Tuning an antibody Fv against an RlpA-like double-psi beta-barrel protein

The starting design is an antibody Fv modelled against the loops and adjoining strands of an RlpA-like double-psi beta-barrel domain-containing protein from unclassified Candidatus Omnitrophota. All structures and outcomes here are computed predictions, and none comes from an experiment.

Target sequence: MSPVAYQAENAKIASWYGGGEKLNKYTASGEIFDPASLTCASWDYRFDTLLRVTNIGNGRSVIVRVNDRGPNKRLGRAIDLTKYAFSKIADIEEGLIATRIEEIK

Starting design: VH: QVQLQQSGAELMKPGASVKISCKATGYTLTHFEHAWVKQRPGHGLEWIGEIEALSGKTNYNEKFKGKATFTADTSSNTAYMQLSSLTSEDSAVYYCARIQQSPPPMPYWGQGTTLTVSS VL: DIQMTQTTSSLSASLGDRVTISCRASQDIDDELNWYQQKPDGTVKLLIYYADNLSSGVPSRFSGSGSGTDYSLTISNLEQEDIATYFCQQAKGNSLTFGGGTKLEIK

Modelled complex:
């Protein structure tokens, strides 16, 4: 398939949240949710794990801390970034991006 | 000006296949997931499934597995749904819609494509 | 799959009335419920998202409420343009299933 021919084998799809949808006041780890923080939601990592998230399409990276659970697993999406964290590596109007996720010890 | 423009009405014979298009304008198709929805006359809306064009991944309502196939062509910014082995029960209006994580979750719908299957 | 039930398939009301349309989910959907209006010409418009948020450009006489498995759409001060079929949709599950619809008519 031409549209997916150049995606990396380990590419993970990222999206963002905190743009006005109804959310819990607190993240799953018990912190007050802040869409302007450098944090993320993941099912795959322990809380407080630091991740380097790299946009494959432009090479830009952001470091985020896991403090929440999600995203919805309907299509197996790997990670939701806060709006601010996403904006560091992509235009907010790009709802989905292909990323590489690396755990920082 | 986000818009989803669907292909025109189709008249088909039982047993044939048809491919309905949904062209995205005002945005890049791979930036969002897209849903397909069926509405038979006198019936409600029925979710067929969705495609994530960026990865090629699809998710089908079990009822439509084997009936519907989703594809996307990023060069033409167009999503497609193929319906196979058509029967009269496939006669319906079919919609595509954009799914987004940020609110509102599904604000943009195509105009609908009427499919009539008759012998 | 999560099933959505709108037990009232059609409803008649007078101009100016307050109308409530109900929707029940087969399991808790945690407010992940949307309401759509389908005009007689087939045009579909999102009215309410996440149970109680009004979509941009929708008149304030529309409101949503509910939680858990039971949700409602209320139309106050019914107007002629509100003649339509109203659908709920859940977004919690693996399939984004719709209710059967409630057709609203002005008597």
């Amino acid at each position: 398939m031409s549209p997916v021919a150049y995606q990396a084998e380990n590419a993970k799809i990222a999206s963002w949240y905190g743009g006005g949808e109804k959310l819990n006041k607190y993240t799953a780890s018990g912190e007050i949710f802040d869409p302007a923080s450098l944090t993320c939601a993941s099912w795959d990592y322990r809380f407080d794990t630091l991740l380097r998230v790299t946009n494959i399409g432009n090479g830009r990276s952001v470091i985020v801390r896991v403090n929440d659970r999600g995203p919805n697993k309907r299509l197996g999406r790997a990670i939701d970034l806060t709006k601010y964290a996403f904006s560091k590596i992509a235009d907010i109007e790009e709802g989905l991006i292909a990323t590489r996720i690396e755990e920082i010890k | 000006q986000v818009q989803l423009q669907q292909s025109g009405a189709e008249l088909m014979k039982p047993g044939a296949s048809v491919k309905i298009s949904c062209k995205a304008t005002g945005y890049t198709l791979t930036h969002f997931e897209h849903a397909w929805v069926k509405q038979r006359p006198g019936h409600g809306l029925e979710w067929i499934g969705e495609i994530e064009a960026l990865s090629g991944k699809t998710n089908y309502n079990e009822k439509f597995k084997g009936k519907a196939t989703f594809t996307a062509d990023t060069s033409s910014n167009t999503a497609y749904m193929q319906l196979s082995s058509l029967t009269s029960e496939d006669s319906a209006v079919y919609y595509c819609a954009r799914i987004q994580q940020s609110p509102p979750p599904m604000p943009y719908w195509g105009q609908g494509t009427t499919l009539t299957v008759s012998s | 799959d999560i099933q959505m039930t709108q037990t009232t398939s059609s409803l008649s009301a007078s101009l100016g009335d307050r109308v409530t349309i109900s929707c029940r989910a087969s399991q808790d959907i945690d407010d992940e419920l949307n309401w759509y209006q389908q005009k007689p010409d087939g045009t579909v418009k999102l009215l309410i998202y996440y149970a109680d948020n009004l979509s941009s450009g929708v008149p304030s006489r529309f409101s949503g409420s509910g939680s858990g498995t039971d949700y409602s759409l209320t139309i106050s001060n019914l107007e002629q343009e509100d003649i339509a079929t109203y659908f709920c949709q859940q977004a919690k599950g693996n399939s984004l299933t719709f209710g059967g619809g409630t057709k609203l008519e002005i008597k």

Numbering is sequential along each chain. Heavy-chain Glu33 and Glu50 form salt bridges to a basic target loop carrying Arg74 and Arg77. Heavy-chain Glu52, Leu54 and Ser55 cover a hydrophobic patch of target Ile13, Leu96 and Ile97, while CDR-H3 lies along the target stretch from Ser15 to Glu21. The light chain reaches target Glu21, Lys22, Asn72 and Arg74. Each candidate is made from and compared with the parent, the best design so far.

Problem: Light-chain Leu96 in CDR-L3 rests against target Arg74. What follows from mutating it to Ser?

Solution: The candidate scores far below the parent and cannot be placed reliably on the target. Serine is probably too small and polar to support the arginine's long hydrocarbon stem.

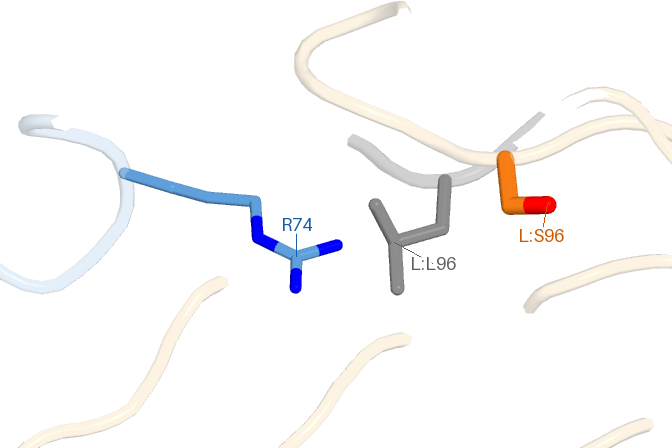
Light-chain Leu96 to Ser beside target Arg74, with the old side chain gray, the new one orange and target residues blue. Throughout, dashed lines are the polar contacts of just the one model drawn; the discussion ignores those that don't recur across predictions.

Problem: Heavy-chain Glu33 in CDR-H1 pairs with target Arg74 and Arg77 and, like heavy-chain Asn59, touches target Leu75. Heavy-chain Gly56 has no steady contact. How do Glu33 to Lys, Gly56 to Leu and Asn59 to Lys fare together?

Solution: Predicted affinity is far lower, and no dependable binding arrangement emerges. Two new positive charges facing an arginine-bearing loop suggest repulsion, although the mutations are not separated here.

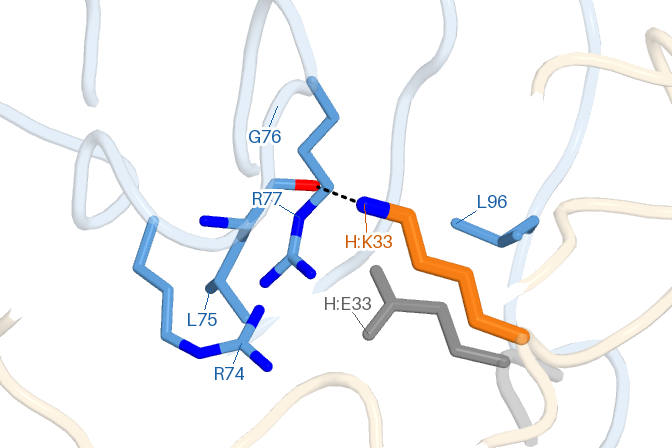
Heavy-chain Glu33 to Lys with target Arg74, Leu75, Arg77 and Leu96.

Problem: What does heavy-chain Asn59 to Lys do alone, at the CDR-H2 position touching target Leu75?

Solution: It is enough for a large predicted loss. The lysine only grazes target Arg74 and Leu75, and light-chain Tyr50 loses contact with target Lys22. A long, positive side chain seems poorly suited to this basic loop.

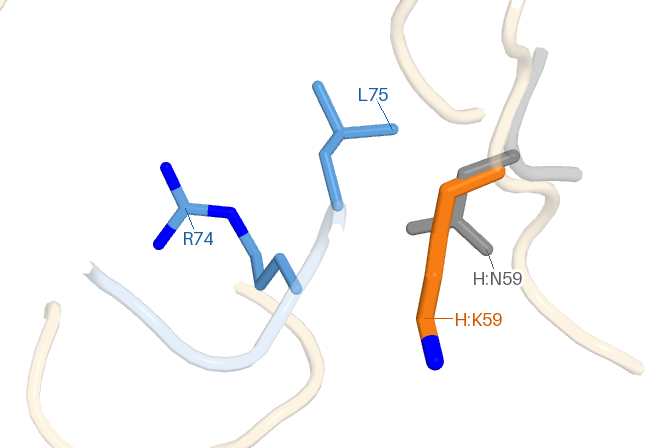
Heavy-chain Asn59 to Lys near target Arg74 and Leu75.

Problem: Heavy-chain Glu33 bridges to both target arginines, heavy-chain Ser102 meets target Trp16, and light-chain Ala91 brushes target Asn72. What if they become His, Ile and Gln, respectively?

Solution: The candidate is a poorer predicted binder. The histidine touches target Leu75 and Leu96 but forms neither salt bridge, while the other two positions keep their contacts. The missing negative charge is the likeliest cost, despite a new hydrogen bond from heavy-chain Asn59 to the backbone of target Arg74.

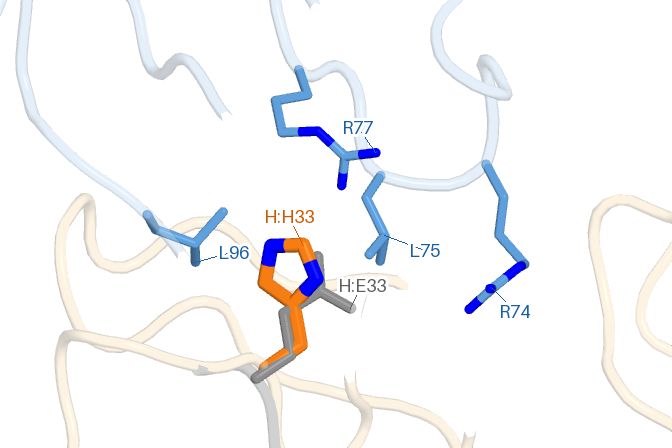
Heavy-chain Glu33 to His among target Arg74, Leu75, Arg77 and Leu96.

Problem: Heavy-chain Glu50 in CDR-H2 lies against target Arg74 and Leu75 and pairs with the arginine. How does Glu50 to Asp compare?

Solution: It is expected to be a much weaker binder, and its placement is uncertain. Aspartate keeps the charge but is one carbon shorter, so reach and geometry appear to matter.

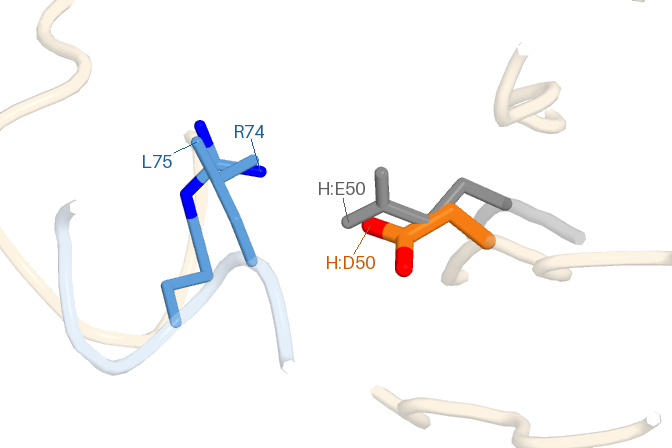
Heavy-chain Glu50 to Asp beside target Arg74 and Leu75.

Problem: Heavy-chain Ser55 in CDR-H2 touches target Ile13. What is the effect of Ser55 to Tyr?

Solution: The predicted loss is large, with no trustworthy model of the complex. Although the neighboring surface is hydrophobic, there may be no room for an aromatic ring.

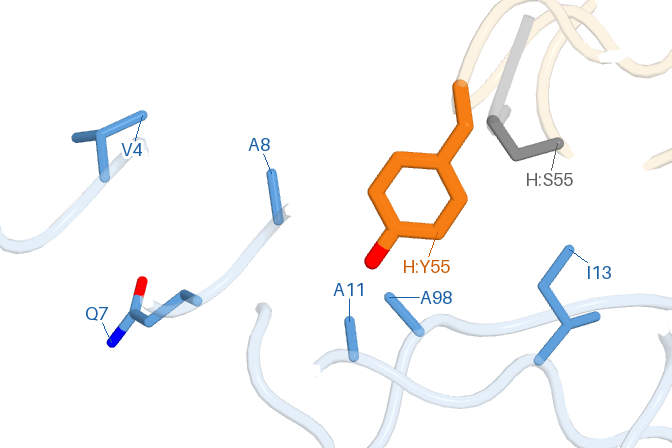
Heavy-chain Ser55 to Tyr near target Ala11, Ile13 and Ala98.

Problem: Light-chain Asp52 in CDR-L2 forms a salt bridge with target Lys22. What happens with Asp52 to Thr?

Solution: The candidate scores above the parent and replaces it. The threonine has no steady target contact, and light-chain Tyr50 also leaves target Lys22, but heavy-chain Asn59 and light-chain Asn94 now meet target Arg74. Exposed salt bridges are often worth little, and releasing this one may let the Fv settle toward the arginine.

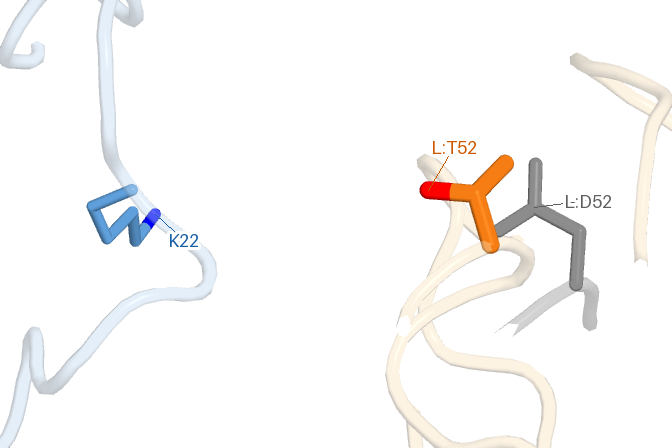
Light-chain Asp52 to Thr with target Lys22.

Problem: In this parent, heavy-chain Gln101 touches target Gly95, light-chain Asn94 touches target Arg74, and light-chain Thr52 has no steady partner. How do Gln101 to Ile, Asn94 to Thr and Thr52 to Ser fare?

Solution: Together they make a far poorer predicted binder. The isoleucine adds target Trp16 and Leu96 to its contacts, and the threonine still meets the arginine. However, heavy-chain Phe32 leaves target Gly95, and the light chain loses contacts with target Glu21 and Lys25. Those losses may outweigh the added packing.

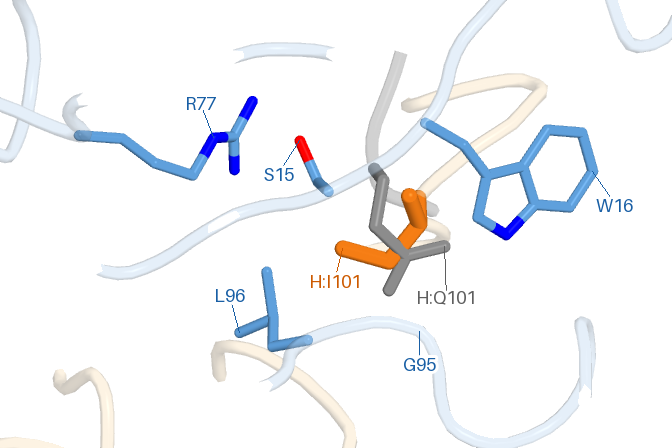
Heavy-chain Gln101 to Ile among target Trp16, Gly95 and Leu96.

Problem: Heavy-chain Glu52 lies over target Ile13 and Leu96. What if Glu52 to Leu accompanies heavy-chain Gln101 to Ile and light-chain Asn94 to Thr?

Solution: Predicted affinity is much lower. The leucine trades target Leu96 for Leu75, and the isoleucine meets target Ser15, Gly95 and Leu96. Target Arg74 loses heavy-chain Asn59 and is only brushed by the threonine. Looser contact around that arginine may contribute, but no single mutation can be blamed.

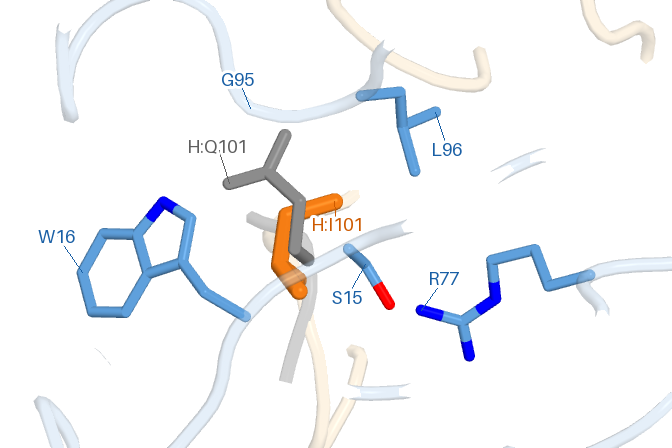
Heavy-chain Gln101 to Ile with target Ser15, Gly95 and Leu96.

Problem: Heavy-chain Ser102 in CDR-H3 is modelled in this comparison as hydrogen-bonding to target Asp80. What does Ser102 to Gly do?

Solution: It scores far below the parent. The Fv sits differently, with the glycine skimming target Tyr17, Asp68, Arg69 and others. Glycine removes the hydroxyl and loosens the backbone, either of which could unsettle the loop.

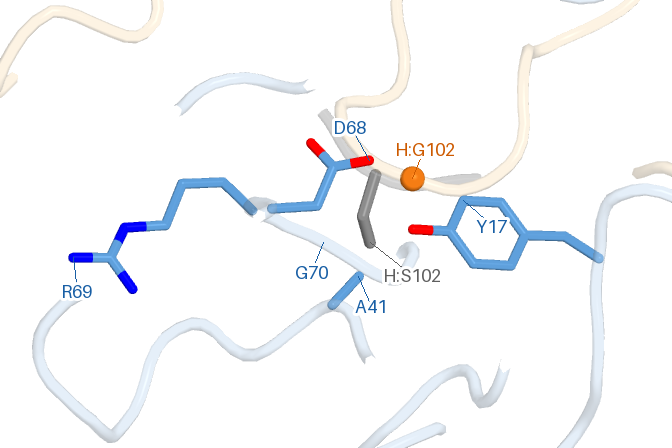
Heavy-chain Ser102 to Gly near target Tyr17, Asp68 and Arg69, with the parent overlaid on the candidate's pose.

Problem: Heavy-chain His31 touches target Glu94 and shares a backbone hydrogen bond with target Leu96. What follows from His31 to Asn, plus heavy-chain Glu52 to Val at the hydrophobic patch and light-chain Asn94 to Asp beside target Arg74?

Solution: The result is a large predicted loss, without a reliable bound structure. Shorter heavy-chain side chains might cover less of the target, but there are no contacts to establish the cause.

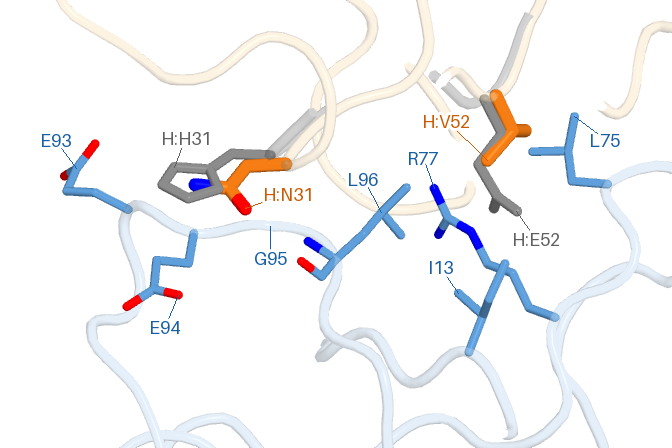
Heavy-chain His31 to Asn and Glu52 to Val near target Ile13, Glu94 and Leu96.

Problem: Heavy-chain Pro103 rests on target Glu21, while heavy-chain Glu50 and light-chain Asn94 both meet target Arg74. How do Pro103 to Asn, Glu50 to Asp and Asn94 to Gln combine?

Solution: This candidate is expected to be a far weaker binder. The aspartate keeps the salt bridge but not the packing, the asparagine finds no steady partner, and the glutamine hardly reaches the arginine. Heavy-chain Glu33 and Asn59 also lose contacts with the basic loop. Keeping the charge again seems insufficient, though three positions change.

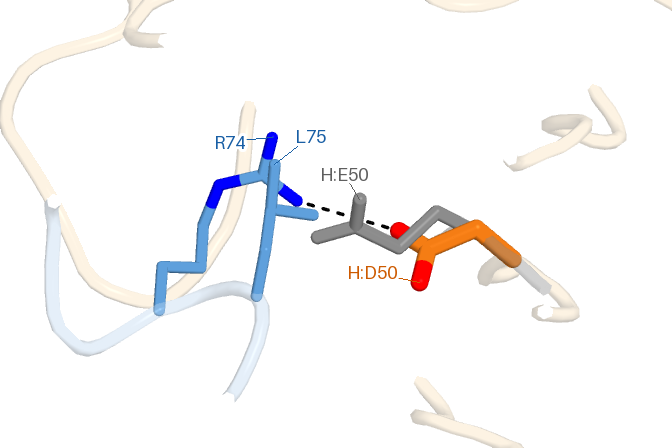
Heavy-chain Glu50 to Asp with target Arg74 and Leu75.

Problem: Light-chain Tyr50 leans on target Glu21, light-chain Asn94 meets target Arg74, and heavy-chain Thr58 grazes target Leu75. What about Tyr50 to Arg, Asn94 to Asp and Thr58 to Asn?

Solution: Predicted affinity is lower. The new arginine hydrogen-bonds to the backbone of target Lys22, while the aspartate and asparagine make only glancing contacts. Other contacts are both gained and lost. Neither new charge forms a salt bridge, so they may not repay the packing they replace.

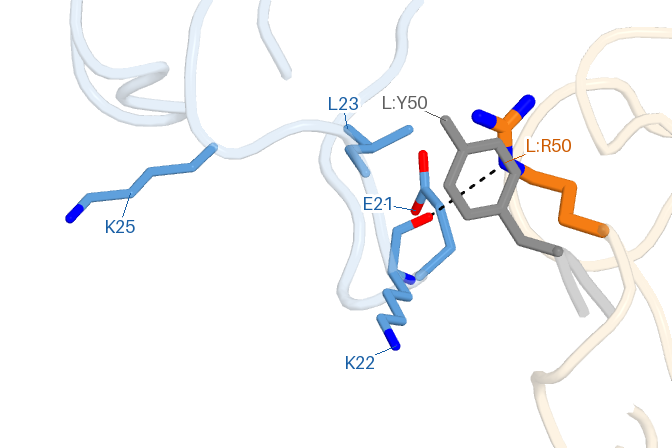
Light-chain Tyr50 to Arg beside target Glu21, Lys22, Leu23 and Lys25.

Problem: How does heavy-chain Gln101 to Ile fare by itself, at the CDR-H3 position touching target Gly95?

Solution: It scores below the parent. The isoleucine keeps target Gly95 and adds target Leu96, so the contacts do not explain the result. Extra hydrophobic contact alone brings no predicted benefit in this setting.

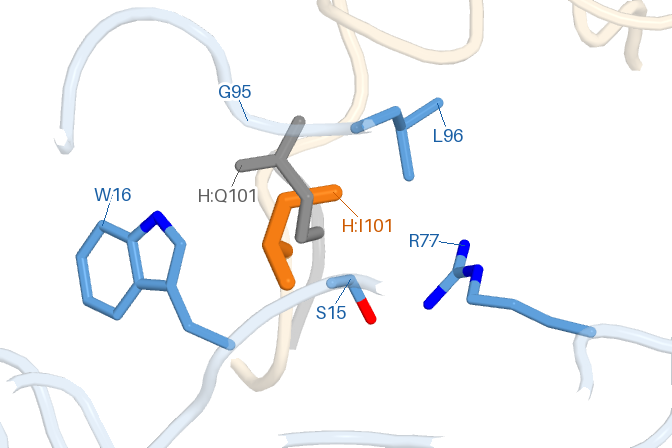
Heavy-chain Gln101 to Ile near target Arg77, Gly95 and Leu96.

Problem: What happens when heavy-chain Pro103, which sits against target Glu21, becomes Asn with no other mutation?

Solution: A large predicted loss follows. The asparagine makes no lasting contact. Heavy-chain Glu52 gains a salt bridge to target Arg77, but contacts with target Glu21, Lys25 and Arg74 disappear elsewhere. Proline's rigid ring probably helps shape CDR-H3 as well as touching the target.

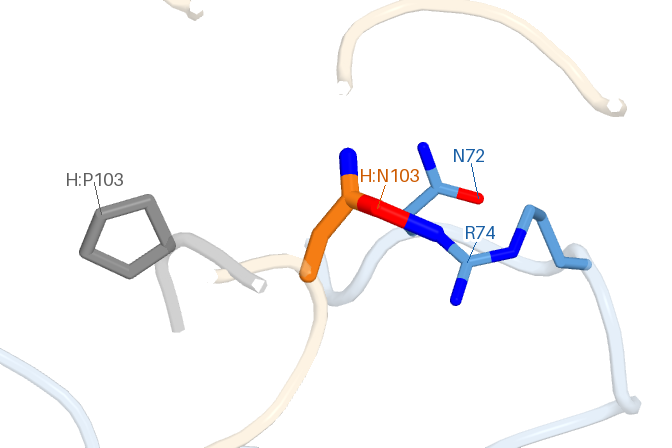
Heavy-chain Pro103 to Asn near target Asn72 and Arg74, with the parent overlaid on the candidate's pose.

Problem: Heavy-chain Lys57 skims target Leu75 and Gly76, heavy-chain Gln100 has no steady contact, and heavy-chain Gln101 touches target Gly95. What do Lys57 to Phe, Gln100 to Gly and Gln101 to Ile do together?

Solution: They bring a predicted gain, and all three pass into the new parent. The phenylalanine lies against target Leu75 and Gly76, and the isoleucine against target Trp16, Gly95 and Leu96. The backbones of heavy-chain Gly100 and Ile101 both hydrogen-bond to target Arg77. Heavy-chain Asn59 and Ser102 gain hydrogen bonds to the target backbone, though some contacts go, including the salt bridge from heavy-chain Glu33 to target Arg74.

Since the isoleucine alone is a predicted loss, the gain requires at least one of its companions. Glycine may let the loop turn its backbone toward target Arg77, while phenylalanine replaces a positive charge near the basic loop with a flat hydrophobic face.

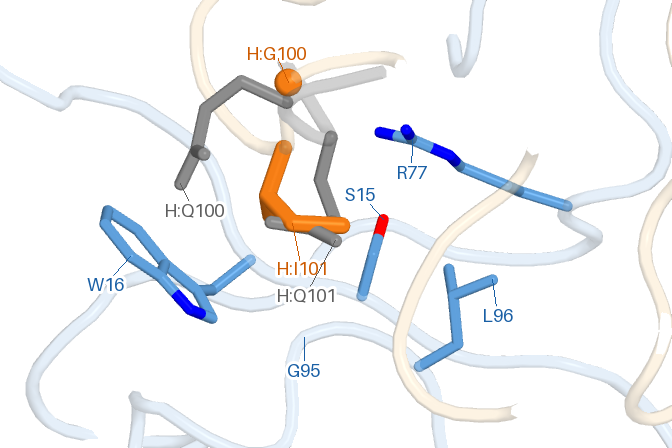
Heavy-chain Gln100 to Gly and Gln101 to Ile among target Trp16, Arg77, Gly95 and Leu96.

Problem: Heavy-chain Thr30 brushes target Leu96, heavy-chain Pro104 touches target Leu75, and light-chain Tyr50 meets target Glu21. How do Thr30 to Phe, Pro104 to His and Tyr50 to Asn fare?

Solution: Predicted affinity is about unchanged, so the parent stays. The phenylalanine remains peripheral, the histidine meets target Asn72 as well as Leu75, and the asparagine only grazes target Glu21. These positions may be tolerant, or their effects may cancel.

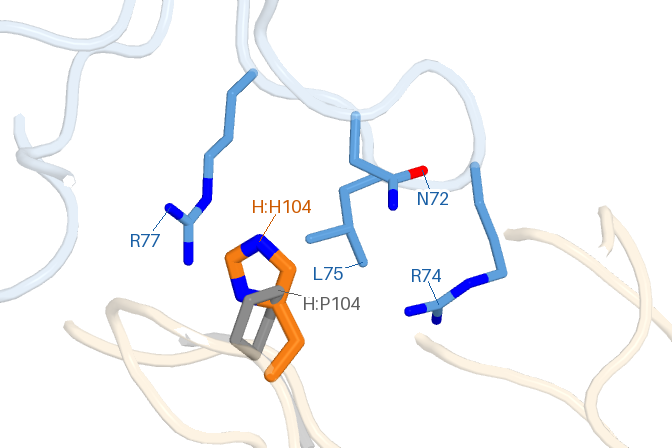
Heavy-chain Pro104 to His near target Asn72, Arg74, Leu75 and Arg77.

Problem: Heavy-chain Glu33 and Ile101 both engage target Arg77 and Leu96, and heavy-chain Pro104 touches target Leu75. What follows from Glu33 to Gln, Ile101 to Ser and Pro104 to Phe?

Solution: The candidate is a much poorer predicted binder and has no convincing placement. Lost charge, lost hydrophobic surface and added bulk are all plausible causes that cannot be separated here.

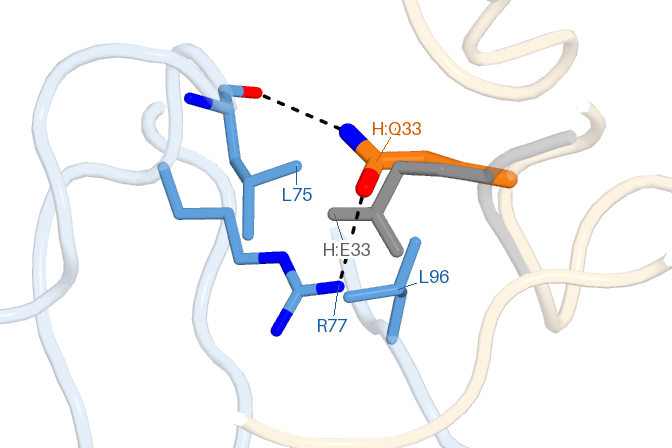
Heavy-chain Glu33 to Gln with target Leu75, Arg77 and Leu96.

The best design overall carries light-chain Asp52 to Thr and heavy-chain Lys57 to Phe, Gln100 to Gly and Gln101 to Ile. It scores far above the starting design, and its interface is predicted with confidence.

Final design: VH: QVQLQQSGAELMKPGASVKISCKATGYTLTHFEHAWVKQRPGHGLEWIGEIEALSGFTNYNEKFKGKATFTADTSSNTAYMQLSSLTSEDSAVYYCARIGISPPPMPYWGQGTTLTVSS VL: DIQMTQTTSSLSASLGDRVTISCRASQDIDDELNWYQQKPDGTVKLLIYYATNLSSGVPSRFSGSGSGTDYSLTISNLEQEDIATYFCQQAKGNSLTFGGGTKLEIK

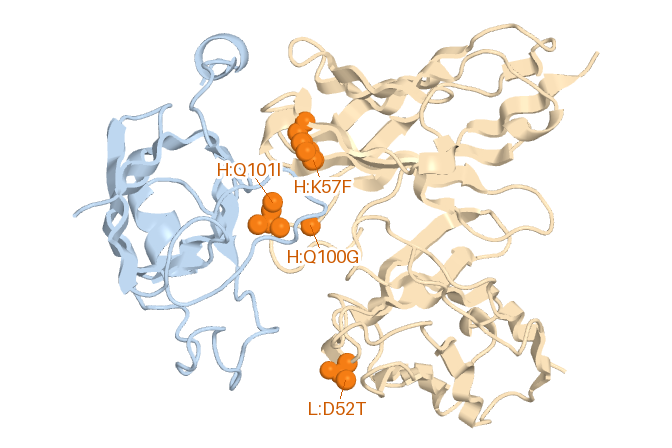
The final complex, with the target pale blue, the binder pale orange and side chains that differ from the start as orange spheres.

The predictions favor a binder that meets the target's basic loop with well-placed acids and close packing. That means glutamate at heavy-chain 33 for target Arg77, and glutamate rather than aspartate at heavy-chain 50 for target Arg74. Light-chain Leu96 supports that second arginine, and neutral heavy-chain Asn59 hydrogen-bonds to its backbone.

They also favor hydrophobic cover from heavy-chain Phe57 over target Leu75 and heavy-chain Ile101 against target Trp16 and Leu96, supported only as a set with heavy-chain Gly100. CDR-H3 does best with a small hydrogen-bonding serine at heavy-chain 102 and a rigid proline at 103. Heavy-chain His31, Glu52, Leu54 and a compact Ser55 complete the modelled interface around target Ile13 and Leu96, though only the serine is tested alone. The salt bridge from light-chain 52 to target Lys22 appears dispensable.

The predictions argue against adding positive charge beside the target arginines, shortening the side chains that hold target Arg74, placing a bulky ring at heavy-chain 55, or assuming that more hydrophobic contact will help regardless of the neighboring residues.